# Reading substitutions in a nanobody against a HigA antidote protein

A methionine on a helix of the target lay at the heart of this site, touched by the starting nanobody's CDR1, CDR2 and framework. The target was a bacterial addiction module antidote protein of the HigA family.

Target sequence: MKKLKPVSPGELLLEEFLKPMAISRYRLAKEIEVPAQRIGDIVAGKRGVSADTDLRLCRFFGLSNGYWLRAQAAHDSELAERALGAQLQRIRPWSARPAPLAPRPKNTSLLRLNRHD

Starting nanobody: QVQLVESGGGLVQPGGSLRLSCVASGFTLSSGSFKKVGWFRQAPGKEREGLSAILLNPGGFTSYSDSVKGRFTISRDNAKNTVYLQMNSLKPEDTAVYYCVAWEVGGLRVNRYWGQGTQVTVSS

Predicted starting complex, target first:
Amino acid sequence: MKKLKPVSPGELLLEEFLKPMAISRYRLAKEIEVPAQRIGDIVAGKRGVSADTDLRLCRFFGLSNGYWLRAQAAHDSELAERALGAQLQRIRPWSARPAPLAPRPKNTSLLRLNRHD
Amino acid sequence: QVQLVESGGGLVQPGGSLRLSCVASGFTLSSGSFKKVGWFRQAPGKEREGLSAILLNPGGFTSYSDSVKGRFTISRDNAKNTVYLQMNSLKPEDTAVYYCVAWEVGGLRVNRYWGQGTQVTVSS
């Protein structure tokens, strides 16, 4: 089955938030205190969503912080995966092997990292 | 089992008023993953038209389409888990089935839940 193109953050904002509420891009910009051109550029796909803009949108719409950043990451990762295709398969995954039979000395700790083992 | 049940439709003369109710069950208006509720209508042979919405956050932001702005008012009562549409100055053009719709945001998904609708008839 063919996959649909992933939804961009701008498309998500326009189609699922602005249009259903009859909110103009200009009015949204005023409510979240950003320039109107920023909203227009995001909707048009000309500008990404910054952490600043994500927080403002999330506050206004009552979403969990990072919602728009996660939508952007999902969109960009999916497009990149489709474009890279076989190139990714040429990359050999690194695999961690257990330590050889000789035990490792306990150093710290060098590694103050707390492991959950 | 998310459900929205509309009521309050009926026959009314031009210039009259009706108040629609949308009772939600399976979620609460005051918390959770549901972010807004709105009203749509569909007249026979026409496309579905969005009329009004209210954000479920504490700010309670409301919006209206130009076709109903000034005549219709959306509101909510969290204690009754109900959203209302007060419709004043009704016109024959307002004759339609009116639907309540809720938007749920879970992760990145936006899901819409529709009621069965209530008929409003404005007859001259």
């Amino acid at each position: 089955m063919k996959k649909l193109k992933p939804v961009s953050p701008g498309e998500l904002l326009l189609e699922e938030f602005l249009k259903p509420m009859a909110i103009s891009r200009y009015r949204l910009a005023k409510e979240i205190e950003v320039p109107a051109q920023r909203i227009g550029d995001i909707v048009a796909g000309k500008r990404g969503v910054s952490a600043d803009t994500d927080l403002r949108l999330c506050r206004f719409f009552g979403l969990s912080n990072g919602y728009w950043l996660r939508a952007q990451a999902a969109h960009d990762s999916e497009l990149a995966e489709r474009a890279l295709g076989a190139q990714l398969q040429r990359i050999r995954p690194w695999s961690a092997r257990p330590a050889p039979l000789a035990p490792r000395p306990k150093n710290t700790s060098l590694l103050r990292l707390n492991r959950h083992d | 089992q998310v459900q929205l049940v509309e009521s309050g439709g009926g026959l009314v003369q031009p210039g009259g008023s009706l108040r629609l109710s949308c009772v939600a069950s399976g979620f609460t208006l005051s918390s959770g993953s549901f972010k807004k509720v709105g009203w749509f209508r569909q007249a026979p042979g026409k496309e579905r038209e969005g009329l009004s919405a209210i954000l479920l956050n504490p700010g309670g932001f409301t919006s209206y389409s130009d076709s109903v702005k000034g005549r219709f008012t959306i509101s909510r009562d969290n204690a009754k888990n109900t959203v209302y549409l007060q419709m004043n100055s009704l016109k024959p053009e307002d004759t339609a089935v009116y639907y309540c719709v809720a938007w749920e945001v879970g992760g990145l998904r936006v899901n819409r839940y529709w009621g069965q609708g209530t008929q409003v008839t404005v007859s001259s």

Every structure and outcome here was predicted by computation, and none was measured. Numbering is sequential along each chain and follows no antibody scheme. Each candidate was made from, and compared with, the best design so far, called the parent sequence.

## 1. N57E

N57E, in CDR2, gave a large predicted loss. Asn57 had hydrogen-bonded to the backbone of target Phe60, and the candidate could not be placed reliably on the target. Glutamate is longer, charged and lacks the amide's hydrogen-bond donor, so it probably could not make that bond.

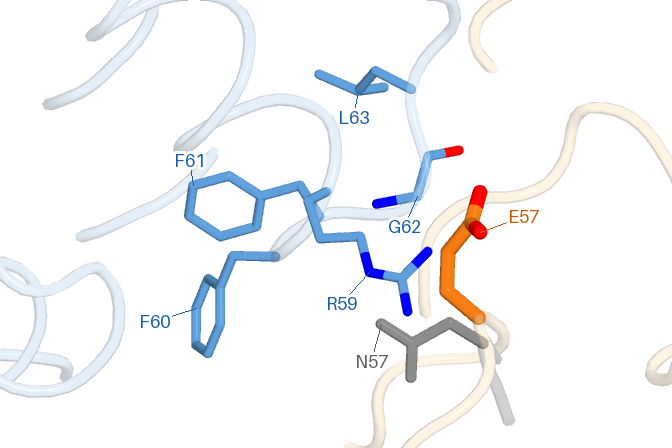
N57E laid onto the parent's pose, with the old side chain gray, the new one orange, and target Arg59 to Leu63 blue. Dashes in these pictures mark polar contacts in a single prediction; the description keeps to bonds found in a majority of the models.

## 2. F61V/V105T/R112H

With F61V/V105T/R112H, the nanobody was expected to be a much weaker binder. In CDR2, binder Phe61 had rested against target Met21, Ile23, Arg27, Glu31 and Phe60. In CDR3, Val105 had touched target Leu63 and Tyr67, while Arg112 formed a salt bridge with target Glu16. No dependable pose emerged. A missing ring, added polarity or a lost charge could each have contributed.

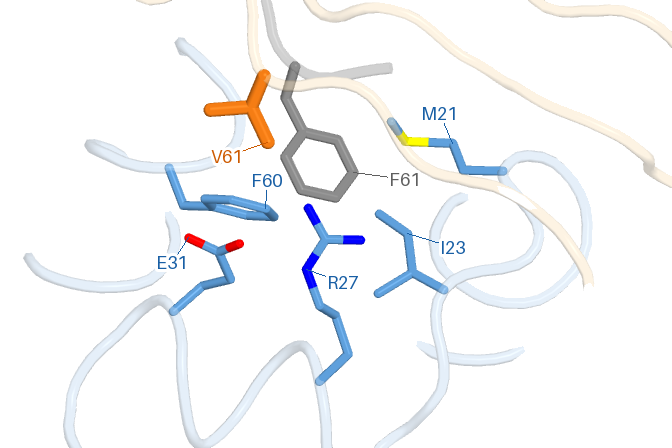
F61V beside target Met21, Ile23, Arg27, Glu31 and Phe60.

## 3. K35H/W103H/V110A

K35H/W103H/V110A produced a large predicted loss. Lys35 in CDR1 had bonded to the backbone of target Gly62 and leaned on Leu63. In CDR3, Trp103 had covered target Pro20, and Val110 had met target Glu16. All the replacements were shorter or smaller and may have fallen short of these partners, but the pose was too uncertain to tell.

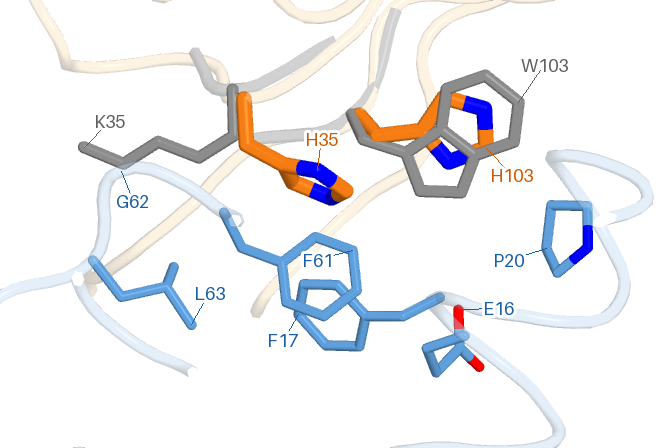
K35H and W103H laid onto the parent's pose, near target Pro20, Gly62 and Leu63.

## 4. W103F

W103F brought a predicted gain and entered the parent sequence. Phenylalanine lay against target Pro20, as tryptophan had. Elsewhere, binder Val110 reached target Phe17, while framework Ser63 stopped packing against target Met21. Aromatic faces pair well with proline, and the smaller ring may have kept that pairing while letting CDR3 settle closer.

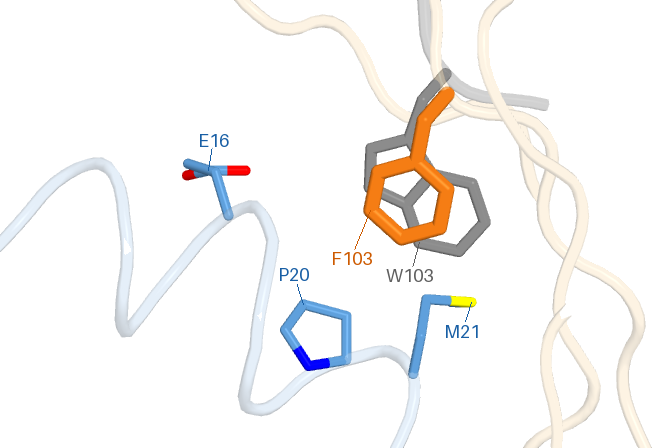
W103F with target Glu16, Pro20 and Met21.

## 5. T62Q/L108I

The T62Q/L108I candidate was expected to be a stronger binder, and both substitutions were carried forward. In CDR2, Thr62 had grazed target Arg27, whereas Gln62 found no lasting partner. In CDR3, Ile108 kept the hydrogen bond from its backbone to target Tyr67 and still touched Arg70 and Ala71, but no longer packed against the tyrosine. Binder Ser63 regained its packing with target Met21. These shifts did not clearly explain the gain.

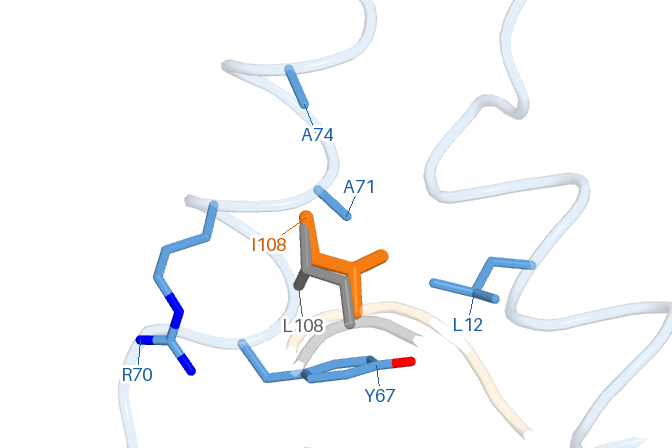
L108I among target Tyr67, Arg70 and Ala71.

## 6. I108L

Restoring leucine with I108L led to a predicted loss, so Ile108 stayed. Leucine recovered the packing against target Tyr67, showing that an added contact need not help. With binder Gln62 unchanged, this comparison isolated a preference for isoleucine in this background, perhaps because its branching near the backbone suited the loop's shape.

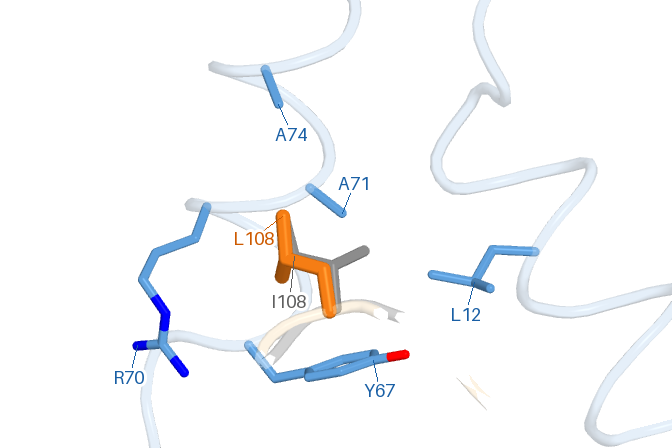
I108L facing target Tyr67, Arg70 and Ala71.

## 7. K35T/I108F/R112H

K35T/I108F/R112H came out as a large predicted loss, with no reliable pose. Lys35 had bonded to the backbone of target Gly62, and Ile108 had sat against target Arg70 and Ala71. Arg112 had engaged both target Glu16 and the backbone of Glu15. Shortened polar side chains or the bulky new ring could have been responsible.

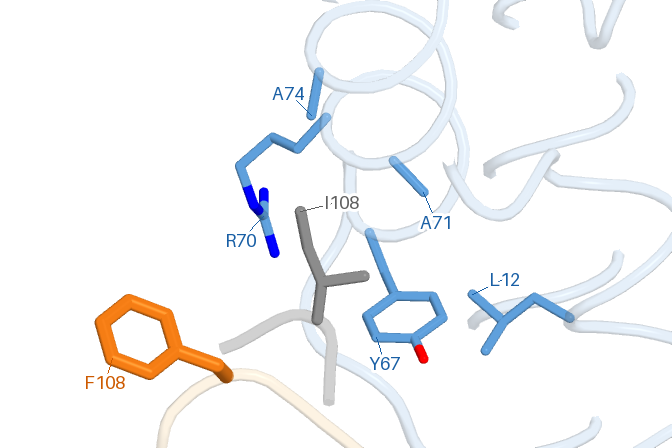
I108F laid onto the parent's pose, beside target Tyr67, Arg70 and Ala71.

## 8. I108F

I108F alone was expected to make a much weaker binder. Where isoleucine had fitted against target Arg70 and Ala71, phenylalanine left no convincing complex. The rigid ring was probably too large for this helical surface. It could have sufficed for the previous candidate's loss, though that did not clear the other substitutions.

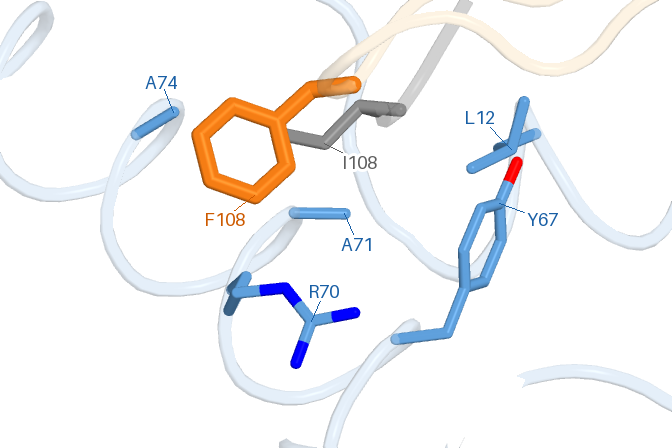
I108F with target Leu12, Tyr67, Arg70, Ala71 and Ala74.

## 9. F103A

F103A caused a large predicted loss. The ring that had covered target Pro20 was gone, and the nanobody's placement became uncertain. Taken with the tryptophan and histidine variants, this suggested that the proline needed a sizeable nonpolar face, which a methyl group could not supply.

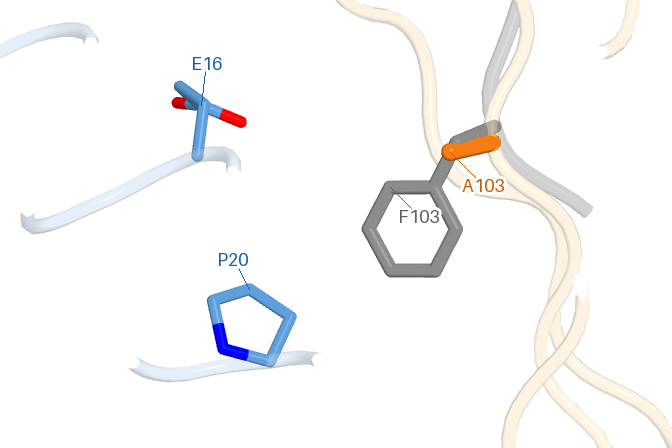
F103A near target Glu16 and Pro20.

## 10. G106L

G106L, in CDR3, yielded a predicted gain and joined the parent sequence. Neither glycine nor leucine touched the target consistently. Nearby, binder Ile108 gained packing against target Tyr67, while binder Phe61 and Ser63 lost theirs with target Ile23. Any benefit was probably indirect, since replacing a flexible glycine can restrict a loop to a useful shape.

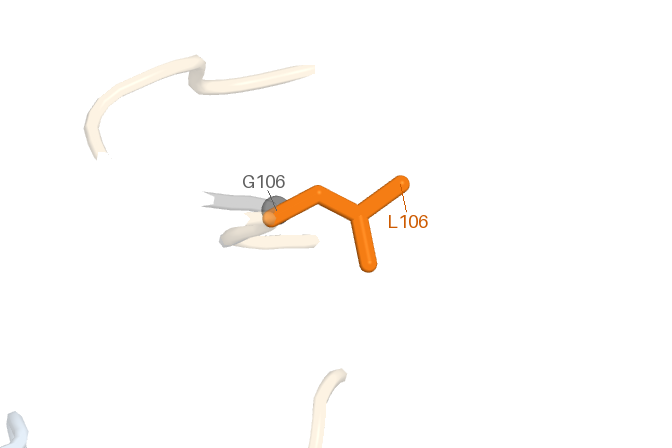
G106L, with no target residue close enough to be drawn.

## 11. K35V/V105I/I108L

The K35V/V105I/I108L candidate was expected to be a far weaker binder. Val35 only brushed target Phe61, Gly62 and Leu63, without lysine's bond to the Gly62 backbone. Ile105 held target Leu63 but lost Tyr67, and Leu108 kept isoleucine's contacts. The missing hydrogen bond was a plausible cause, although Lys35 was never changed alone.

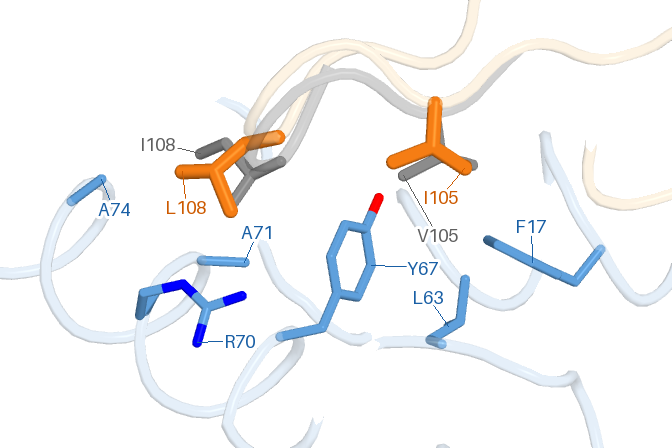
I108L and V105I with target Leu63, Tyr67, Arg70 and Ala71.

## 12. K36A/I108L/R109Q

K36A/I108L/R109Q gave a predicted gain and became the parent sequence. In CDR1, Ala36 gave up lysine's bond to the backbone of target Glu16 but still touched Met21. Leu108 kept the same partners, and CDR3 position 109 had no stable contact before or after.

Around them, binder Lys35 gained packing with target Gly62, Phe103 with target Met21, and Arg112 with target Pro20. Binder Leu55, Phe61 and Ser63 stopped packing against Met21. Removing long, positive side chains may have let the interface resettle, but no single substitution could be credited, and leucine had earlier been unfavorable on its own.

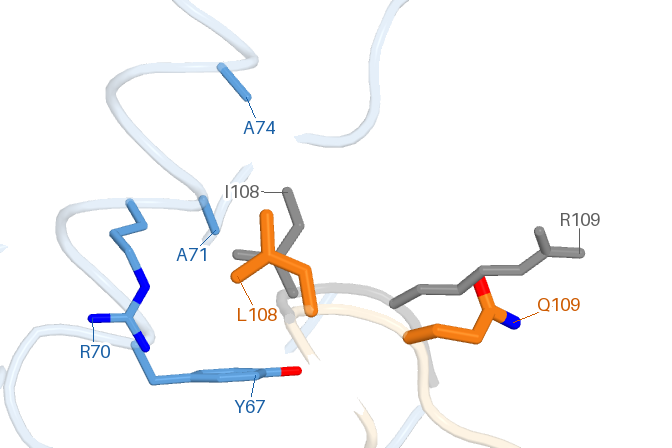
I108L and R109Q near target Tyr67, Arg70, Ala71 and Ala74.

## 13. L29F/A53L/Q109S

L29F/A53L/Q109S was expected to give a weaker binder. Positions 29, in CDR1, and 109 made no persistent target contact in either form. In CDR2, Leu53 touched target Met21 as alanine had, but binder Ala36 lost its contact there. The larger residue may have crowded the methionine, though indirect effects of the other substitutions remained possible.

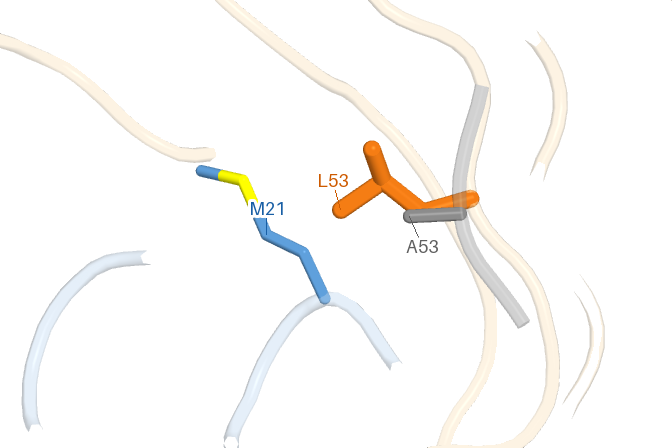
A53L beside target Met21.

## 14. F61L/F103L/L108E

F61L/F103L/L108E resulted in a large predicted loss. Binder Leu61 merely skimmed target Arg27, Glu31 and Phe60, while Leu103 left target Pro20 and hardly reached Met21. Glu108 formed a salt bridge with target Arg70, but lost the hydrogen bond to Tyr67 and the contact with Ala71.

New hydrogen bonds appeared to target Arg27, Ser64 and Glu16, yet binder Lys35 let go of target Gly62 and Leu63. The added polar contacts apparently could not repay the lost packing and original bonds.

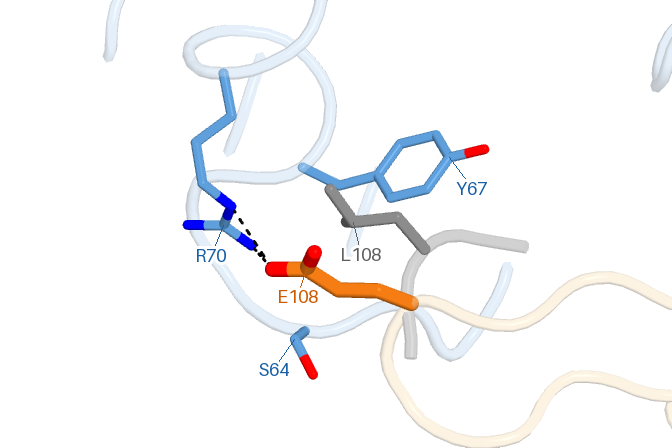
L108E, with the old binder laid onto the new pose, near target Ser64, Tyr67 and Arg70.

## 15. L55Y

With L55Y in CDR2, the candidate was expected to be a much weaker binder. Tyrosine kept leucine's contacts with target Phe60 and Phe61 and added Met21 and Ile23, while the backbone of binder Gln62 bonded to target Arg27. However, binder Asn57 lost its bond to the backbone of target Phe60. The larger ring may have displaced the loop, breaking the same link implicated by N57E.

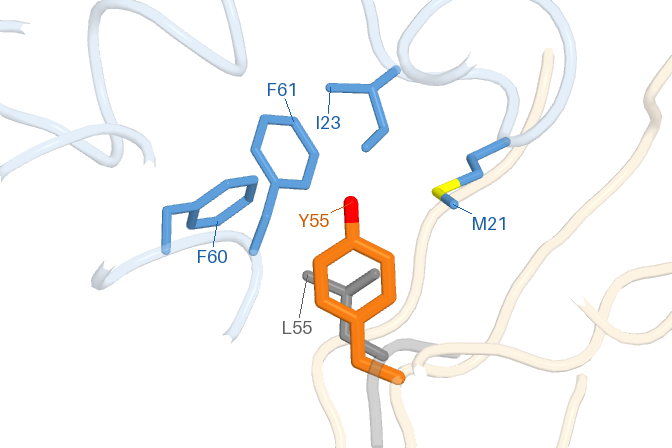
L55Y among target Met21, Ile23, Phe60 and Phe61.

## What the predictions favored

Candidate 12 was the best overall and was expected to be a much stronger binder than the start. It carried K36A/T62Q/W103F/G106L/R109Q, with position 108 back at leucine, and its interface was predicted with confidence.

Final nanobody: QVQLVESGGGLVQPGGSLRLSCVASGFTLSSGSFKAVGWFRQAPGKEREGLSAILLNPGGFQSYSDSVKGRFTISRDNAKNTVYLQMNSLKPEDTAVYYCVAFEVLGLQVNRYWGQGTQVTVSS

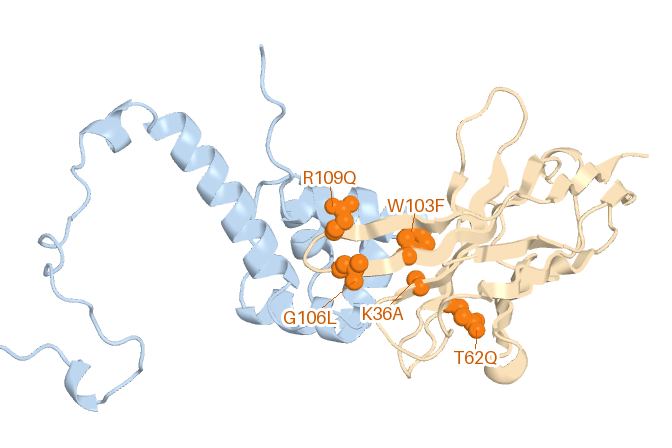
The final complex, with the target pale blue, the binder pale orange and side chains that differ from the start as orange spheres.

The predictions favored closely sized nonpolar side chains. These included phenylalanine at binder position 103 over target Pro20 and Met21, and leucine at 55 against target Phe60 and Phe61. Position 108 suited a branched aliphatic residue by target Tyr67, Arg70 and Ala71, with isoleucine ahead in the direct comparison. Support for binder Phe61, Val105 and small residues at 36 and 53 came only from combined substitutions. Leucine was preferred to glycine at 106 despite lacking a steady contact.

They also favored keeping the polar anchors: binder Asn57 on the backbone of target Phe60 and, less directly tested, Lys35 on the backbone of target Gly62 and Arg112 on target Glu16. The clearest things to avoid in the binder were glutamate at 57, alanine at 103, and aromatic bulk at 55 or 108.